Our target is a cytidine deaminase from Synergistota: MTKSPALAPFRAPWPEKYPSPEKLLQVAEEARSRAYAPYSRFSVGAAIYAEGSASFFTGCNIENGSYSLSMCAERNAAGAMIAGGFTKPLAIAVAGRQGEPCLPCGACRQFLAEFNPDLLIVLREGREAAVLSLKFLFPAPFILSAGGDL

Our starting binder is a 92-residue minibinder: GVEERVRVFERMADVAIRLLRELERSGRLSPEDARSLIRLTRSDRDWFLEEASLARGERQKRFLDSQILNFALVSAAFFREQGIDFEEALRQ

Predicted starting complex, target first:
Amino acid sequence: MTKSPALAPFRAPWPEKYPSPEKLLQVAEEARSRAYAPYSRFSVGAAIYAEGSASFFTGCNIENGSYSLSMCAERNAAGAMIAGGFTKPLAIAVAGRQGEPCLPCGACRQFLAEFNPDLLIVLREGREAAVLSLKFLFPAPFILSAGGDL
Amino acid sequence: GVEERVRVFERMADVAIRLLRELERSGRLSPEDARSLIRLTRSDRDWFLEEASLARGERQKRFLDSQILNFALVSAAFFREQGIDFEEALRQ
Repeated sequence: MTKSPALAPFRAPWPEKYPSPEKLLQVAEEARSRAYAPYSRFSVGAAIYAEGSASFFTGCNIENGSYSLSMCAERNAAGAMIAGGFTKPLAIAVAGRQGEPCLPCGACRQFLAEFNPDLLIVLREGREAAVLSLKFLFPAPFILSAGGDL
Repeated sequence: GVEERVRVFERMADVAIRLLRELERSGRLSPEDARSLIRLTRSDRDWFLEEASLARGERQKRFLDSQILNFALVSAAFFREQGIDFEEALRQ
């Protein structure tokens, strides 16, 4: 039993028809190596498996001296997905410092919930790939109806 | 108002961090997990404060309430798994 009890309430099954969660996580880990994080030295990579796509969409964090301009890996990966013509992410892997699970922050969870509130999230847990669901990590997302709510 | 929402979120974050440190000290959480979750909690608080500083109007108040609810629900689920009643800890 190598699974952390810290993640237990957020775990979800992985559909057999999806690509391997390990493969998605490895792609995120490779993307992490390209991060621009000179200020915090905390590099993050992300990889999205989108509905209908033959390839994954990747991103890594980009820090800026004006911290409000910094961009997280998850949002950069979502940007690549959108630019590629896809709007429904089915799973995202997020890779941070080796040996630590890299949970997406509240801002990134809100951002991703816009596109799929049931999104699966893959994180490194020891040597294994842990599978979680955004449904449990962000159960009450702020979603506006089309056309705005006045 | 917005000030009350900030006080609520700060209280939740402070209580969550205290409980995470207690779980670490008791051996129920690894040092790595405790650091990661405390970092996440602080990041969520910083985001909340940034949004609160920008907020104007009813839409932004609803957004802040959503963040409060999300934090409370996730914390309650996490701590319940550890045998801790987060809502009770908030009341002291």

Let's look at the site. The binder's second helix lies along the target's stretch from E100 to Q110. Its third helix meets the largely hydrophobic segment from L137 to L144, and also A6 to F10, near the start of the target chain. Every structure and binding effect I describe is computed, and none has been measured. Substitutions are always in the binder, and each design is built on and compared with the best design so far.

## Design 1

We begin with L to M at position 37, R to Y at 39 and F to S at 63. This variant's predicted grip is looser. The binder's F63 lies against target Q110 and F142, while little serine reaches only F142, which may explain the loss. Neither M37 nor Y39 finds a steady partner.

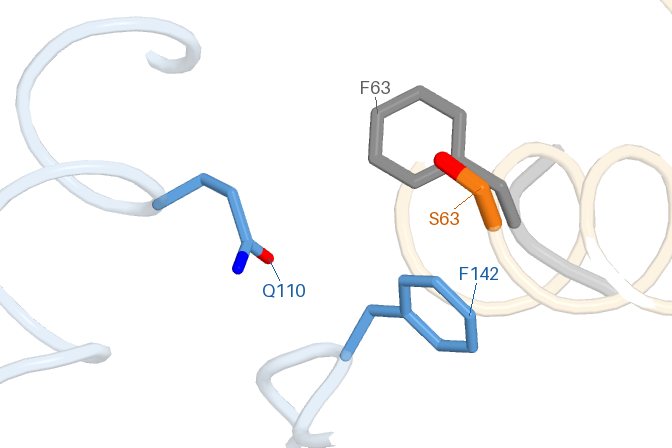
F to S at position 63 beside target Q110 and F142, with the old side chain gray, the new one orange and target residues blue. Here and below, any dashes link polar atoms that lie close in one sampled model; the discussion ignores those that don't recur across predictions.

## Design 2

Where we change R to M at position 62 and E to D at 81, predicted affinity is about preserved. Methionine gives up the salt bridge to target D149, and the shorter aspartate only grazes target A8 and P9. Apparently neither original contact is essential.

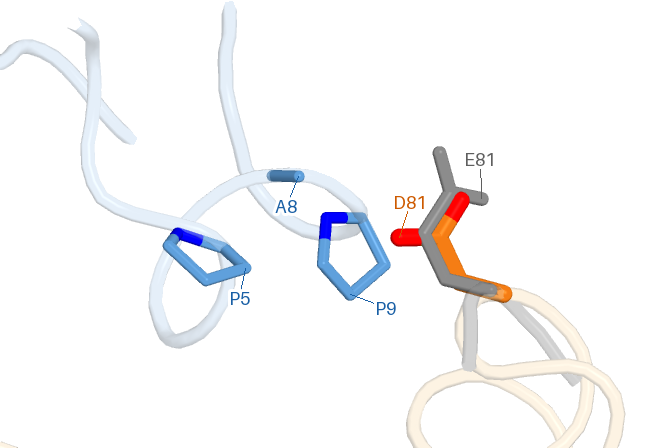
E to D at position 81, with target P5, A8 and P9.

## Design 3

When we apply D to Q at position 44 and A to W at 77, binding should weaken sharply. The binder's D44 hydrogen-bonds to the backbone of target G106 and forms a salt bridge with R109; neutral glutamine does neither. Tryptophan reaches target F136 and P139, but any benefit seems outweighed.

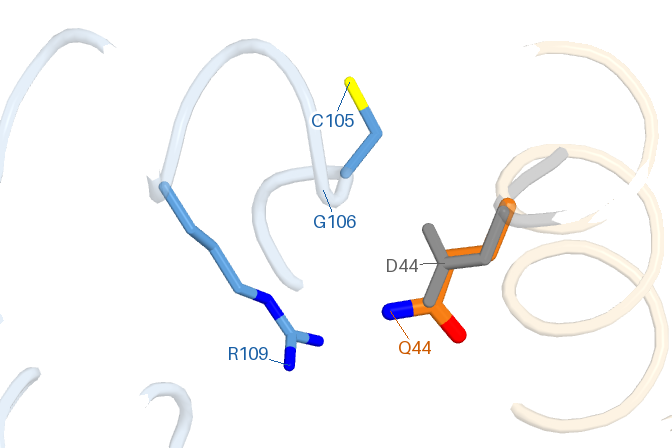
D to Q at position 44, with target C105, G106 and R109.

## Design 4

Once we change L to Y at position 37, W to Y at 47 and N to D at 70, the modelled interaction is undermined. Y37 gains contacts, but Y47 loses target Q110. D70 keeps the backbone hydrogen bond to target A140, though a charge beside F138 may be costly.

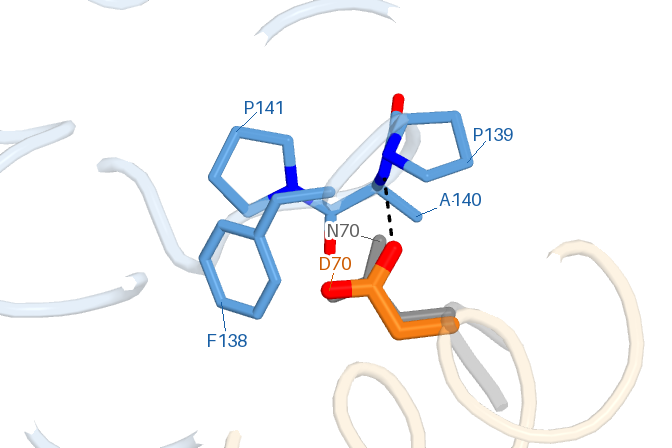
N to D at position 70, with target F138 through P141.

## Design 5

In this binder, L to F at both positions 29 and 69 leaves predicted binding essentially unaltered. F29, in a loop, settles against target P5 and A6, while F69 meets A140 just as leucine does. The extra bulk buys nothing evident.

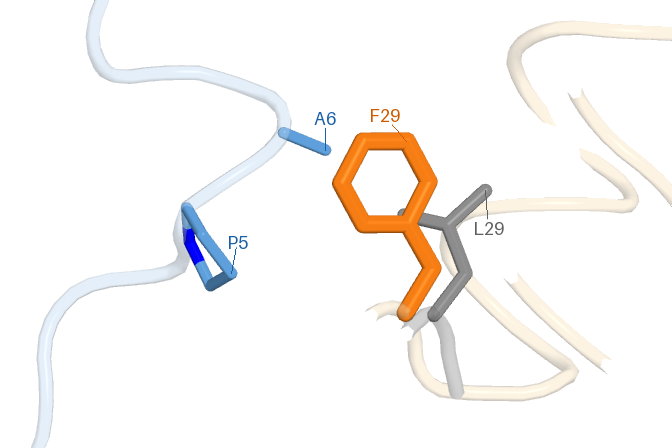
L to F at position 29, with target P5 and A6.

## Design 6

With R to L at position 62 and V to Y at 74, the predicted grip loosens. The salt bridge to target D149 goes, but design 2 tolerates that, so I suspect the tyrosine. Valine nestles among target F10, L137 and P139; the larger ring keeps only F10, and the binder's F78 loses hold of that residue.

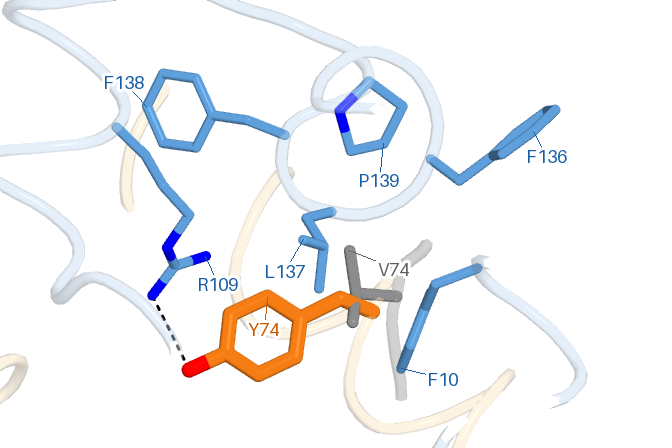
V to Y at position 74, with target F10, R109 and F136 through P139.

## Design 7

Where we change F to Y at position 63, N to Q at 70 and A to V at 77, computed affinity slips. Y63 keeps its partners, and V77 rests against target P9 and F10. But glutamine, one carbon longer than asparagine, loses the hydrogen bond to target A140, a plausible cause.

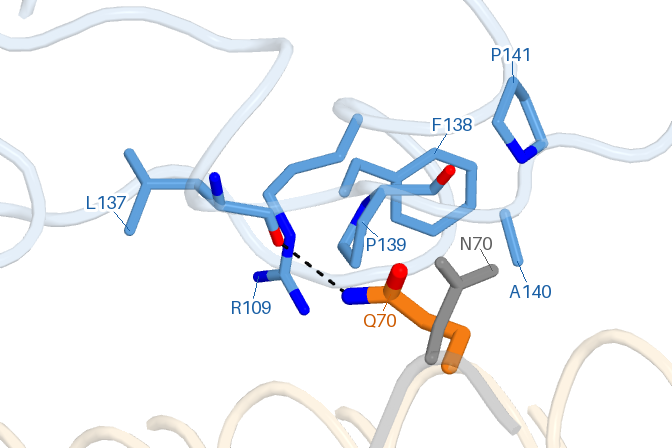
N to Q at position 70, with target R109 and L137 through P141.

## Design 8

When we apply D to Q at position 44, N to M at 70 and A to Y at 77, binding should weaken greatly. The complex can no longer be placed reliably, so we have no new contacts to read. Removing the polar anchors to target G106, R109 and A140 together may be too much.

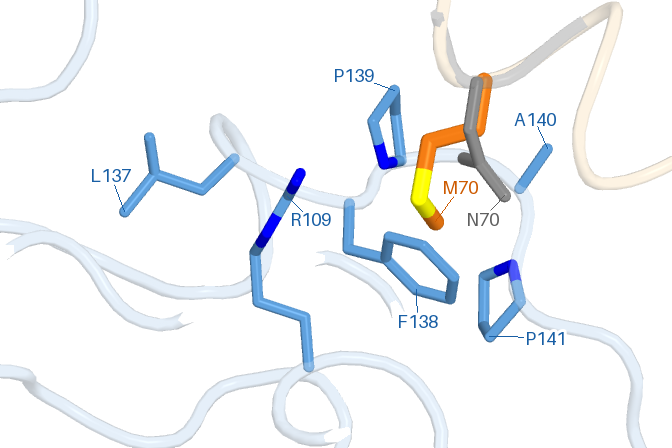
N to M at position 70, laid onto the earlier design's pose, with target R109 and L137 through P141.

## Design 9

Once we change R to M at position 39, D to S at 44 and S to T at 66, the predicted interaction is badly undermined. Methionine removes a positive charge near target R97 but finds no partner. S44 loses the bonds to target G106 and R109, and T66 loses serine's hydrogen bond to the A140 backbone. Lost polar anchoring again looks likely.

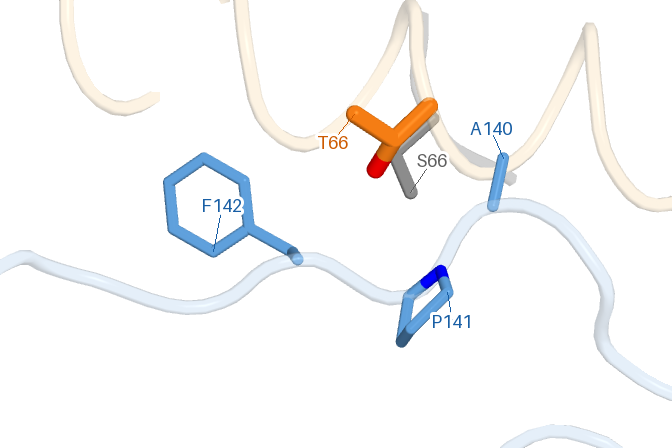
S to T at position 66, with target A140, P141 and F142.

## Design 10

Here, E to Q at position 32, S to R at 36 and N to M at 70 greatly reduce predicted binding. No dependable binding geometry emerges. Methionine's side chain cannot replace asparagine's hydrogen bond to target A140, and arginine may be too large where serine bonds to the P101 backbone.

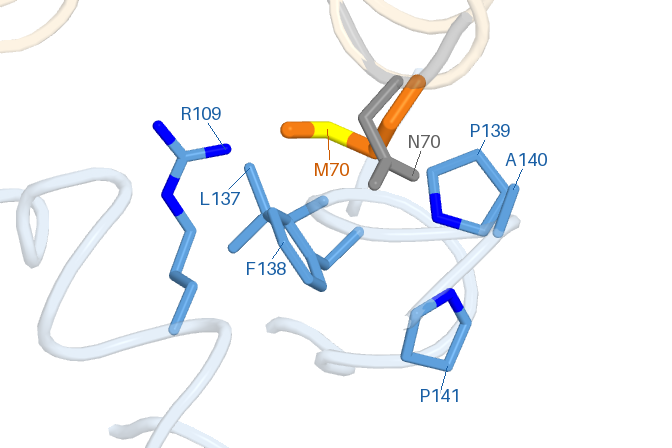
N to M at position 70, overlaid on the earlier design's pose, with target R109 and L137 through P141.

## Design 11

With E to N at position 32 and L to Y at 73, the modelled grip is hardly tighter or looser. The new residues lie against the same target partners, E100 and P139 respectively, so both positions seem accommodating.

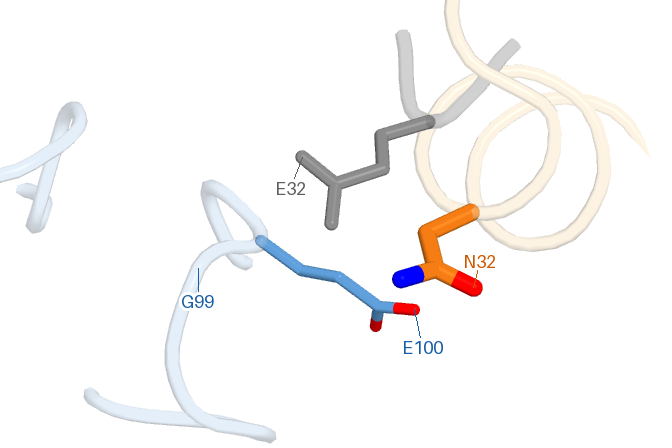
E to N at position 32, with target G99 and E100.

## Design 12

Where we change E to I at position 32 and E to L at 81, predicted affinity holds about level. Isoleucine still meets target E100, and leucine still meets A8 and P9. Neither contact appears to need a charge.

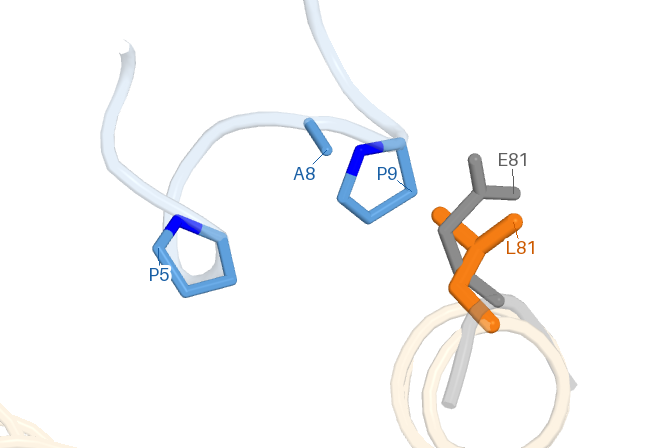
E to L at position 81, with target P5, A8 and P9.

## Design 13

When we apply E to A at position 32 and E to D at 81, binding should strengthen. Both new residues only brush the target, but the binder's S36 now rests against target P101, and R39 against F42. Trimming an acid beside target E100 may help, yet designs 11 and 12 remove that charge without gain, so the cause stays open. We carry both substitutions forward.

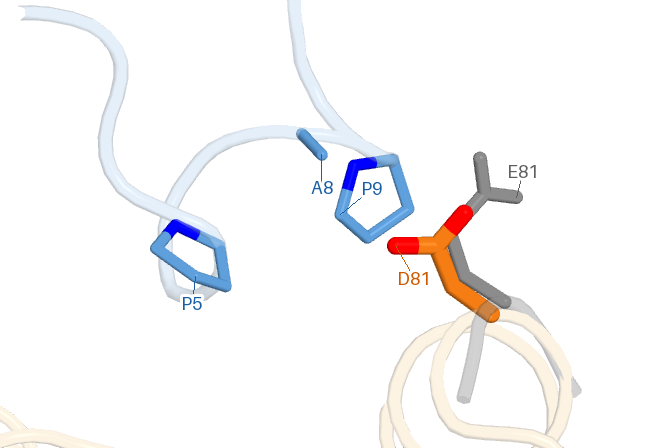
E to D at position 81, with target P5, A8 and P9.

## Design 14

Once we change R to L at position 35, F to L at 63 and V to Q at 74, the computed interaction is severely undermined. Leucine 35 forfeits the salt bridge to target E100, while L63 still touches F142. Polar Q74 trades target L137 for a hydrogen bond to R109. The binder shifts, and its S36 loses the bond to target P101, so the damage seems widespread.

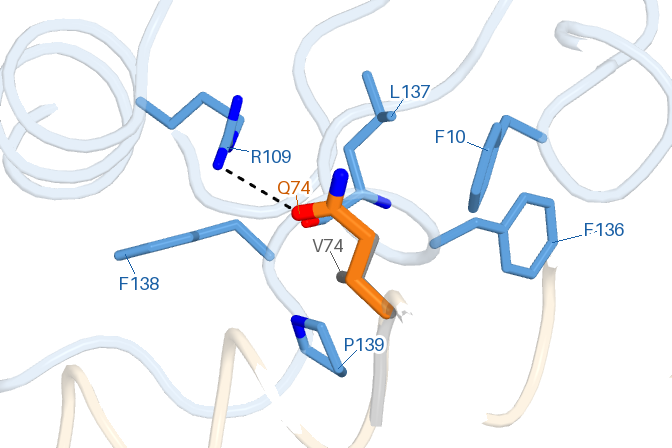
V to Q at position 74, with target F10, R109 and F136 through P139.

## Design 15

In this binder, D to E at position 44, V to A at 74 and F to A at 78 sharply reduce predicted binding. Glutamate keeps the bonds to target G106 and R109, although its extra length could carry a cost. The visible loss is hydrophobic: A74 only skims target F10 and L137, and A78 no longer reaches A6.

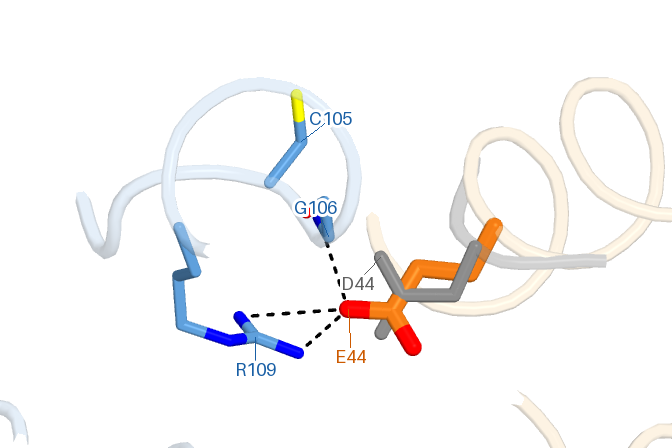
D to E at position 44, with target C105, G106 and R109.

## Design 16

With V to T at position 8, R to A at 28 and Q to G at 60, the predicted grip tightens. None of the new residues touches the target steadily, and the binder's D33 even loses its hydrogen bond to target S4. The contacts don't explain this gain. All three substitutions go forward.

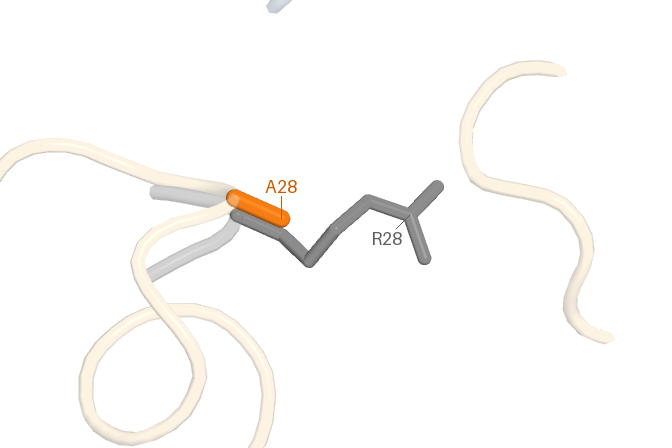
R to A at position 28, with no target residue close enough to draw.

## Design 17

Where we change R to V at position 62, L to N at 69 and D to E at 81, predicted affinity slips. V62 trades target D149 for F142, polar N69 draws back from A140, and E81 still meets P9. Farther off, the binder's S36 and R39 lose their bonds to target P101 and E100, so the cause may be distributed.

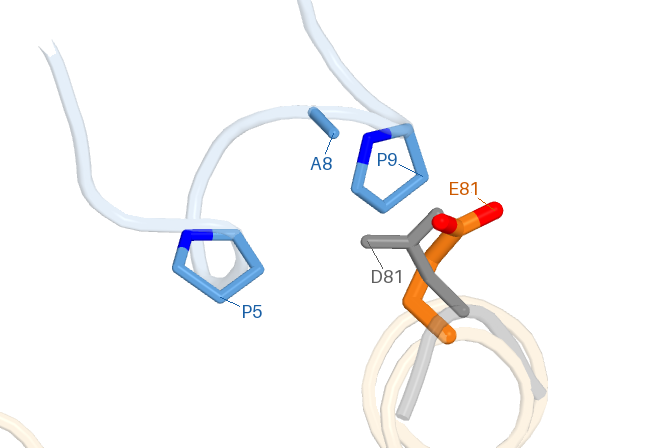
D to E at position 81, with target P5, A8 and P9.

## Design 18

When we apply D to M at position 33, D to Q at 44 and R to M at 59, binding should weaken drastically. M33 adds contact with target A6 and L7, and M59 with F142. But Q44 again loses the bonds to target G106 and R109, and the added hydrophobic contact apparently cannot compensate.

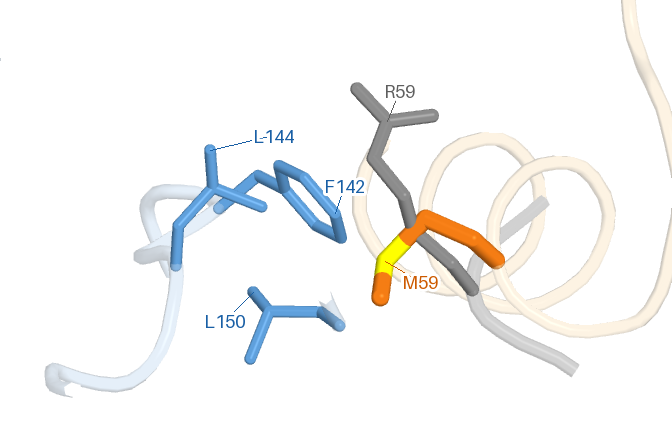
R to M at position 59, with target F142, L144 and L150.

## What the target wants

The best design overall is design 16, which also carries the substitutions of design 13. It is predicted to bind better than the start, with a confidently modelled interface: GVEERVRTFERMADVAIRLLRELERSGALSPADARSLIRLTRSDRDWFLEEASLARGERGKRFLDSQILNFALVSAAFFRDQGIDFEEALRQ

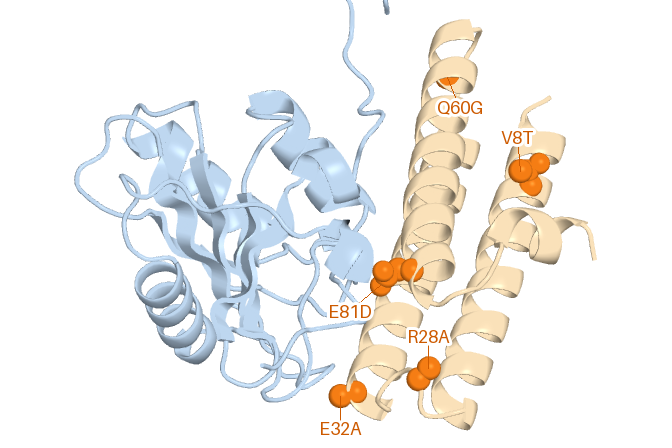
The whole final complex, with the target pale blue, the binder pale orange and side chains that differ from the start as orange spheres.

So what do the predictions favor? Since substitutions always come in groups, these lessons are inferences. First, keep the binder's short polar anchors: D44 for target G106 and R109, N70 and S66 for the A140 backbone, and S36 for the P101 backbone. Every design altering one of them fares worse, and those altering D44 far worse. Keep R35 opposite target E100, too.

Second, match the hydrophobic surfaces. The predictions favor a compact valine at binder position 74, against target F10 and L137, and aromatics around it and along the interface: F78 against A6 and F10, F63 against Q110 and F142, and W47 against G106, A107 and Q110.

Binder positions 32, 73 and 81 look more forgiving, with the best design using small residues at 32 and 81. Avoid making position 74 bulky, tiny or polar, and avoid trading a polar anchor for extra hydrophobic contact elsewhere.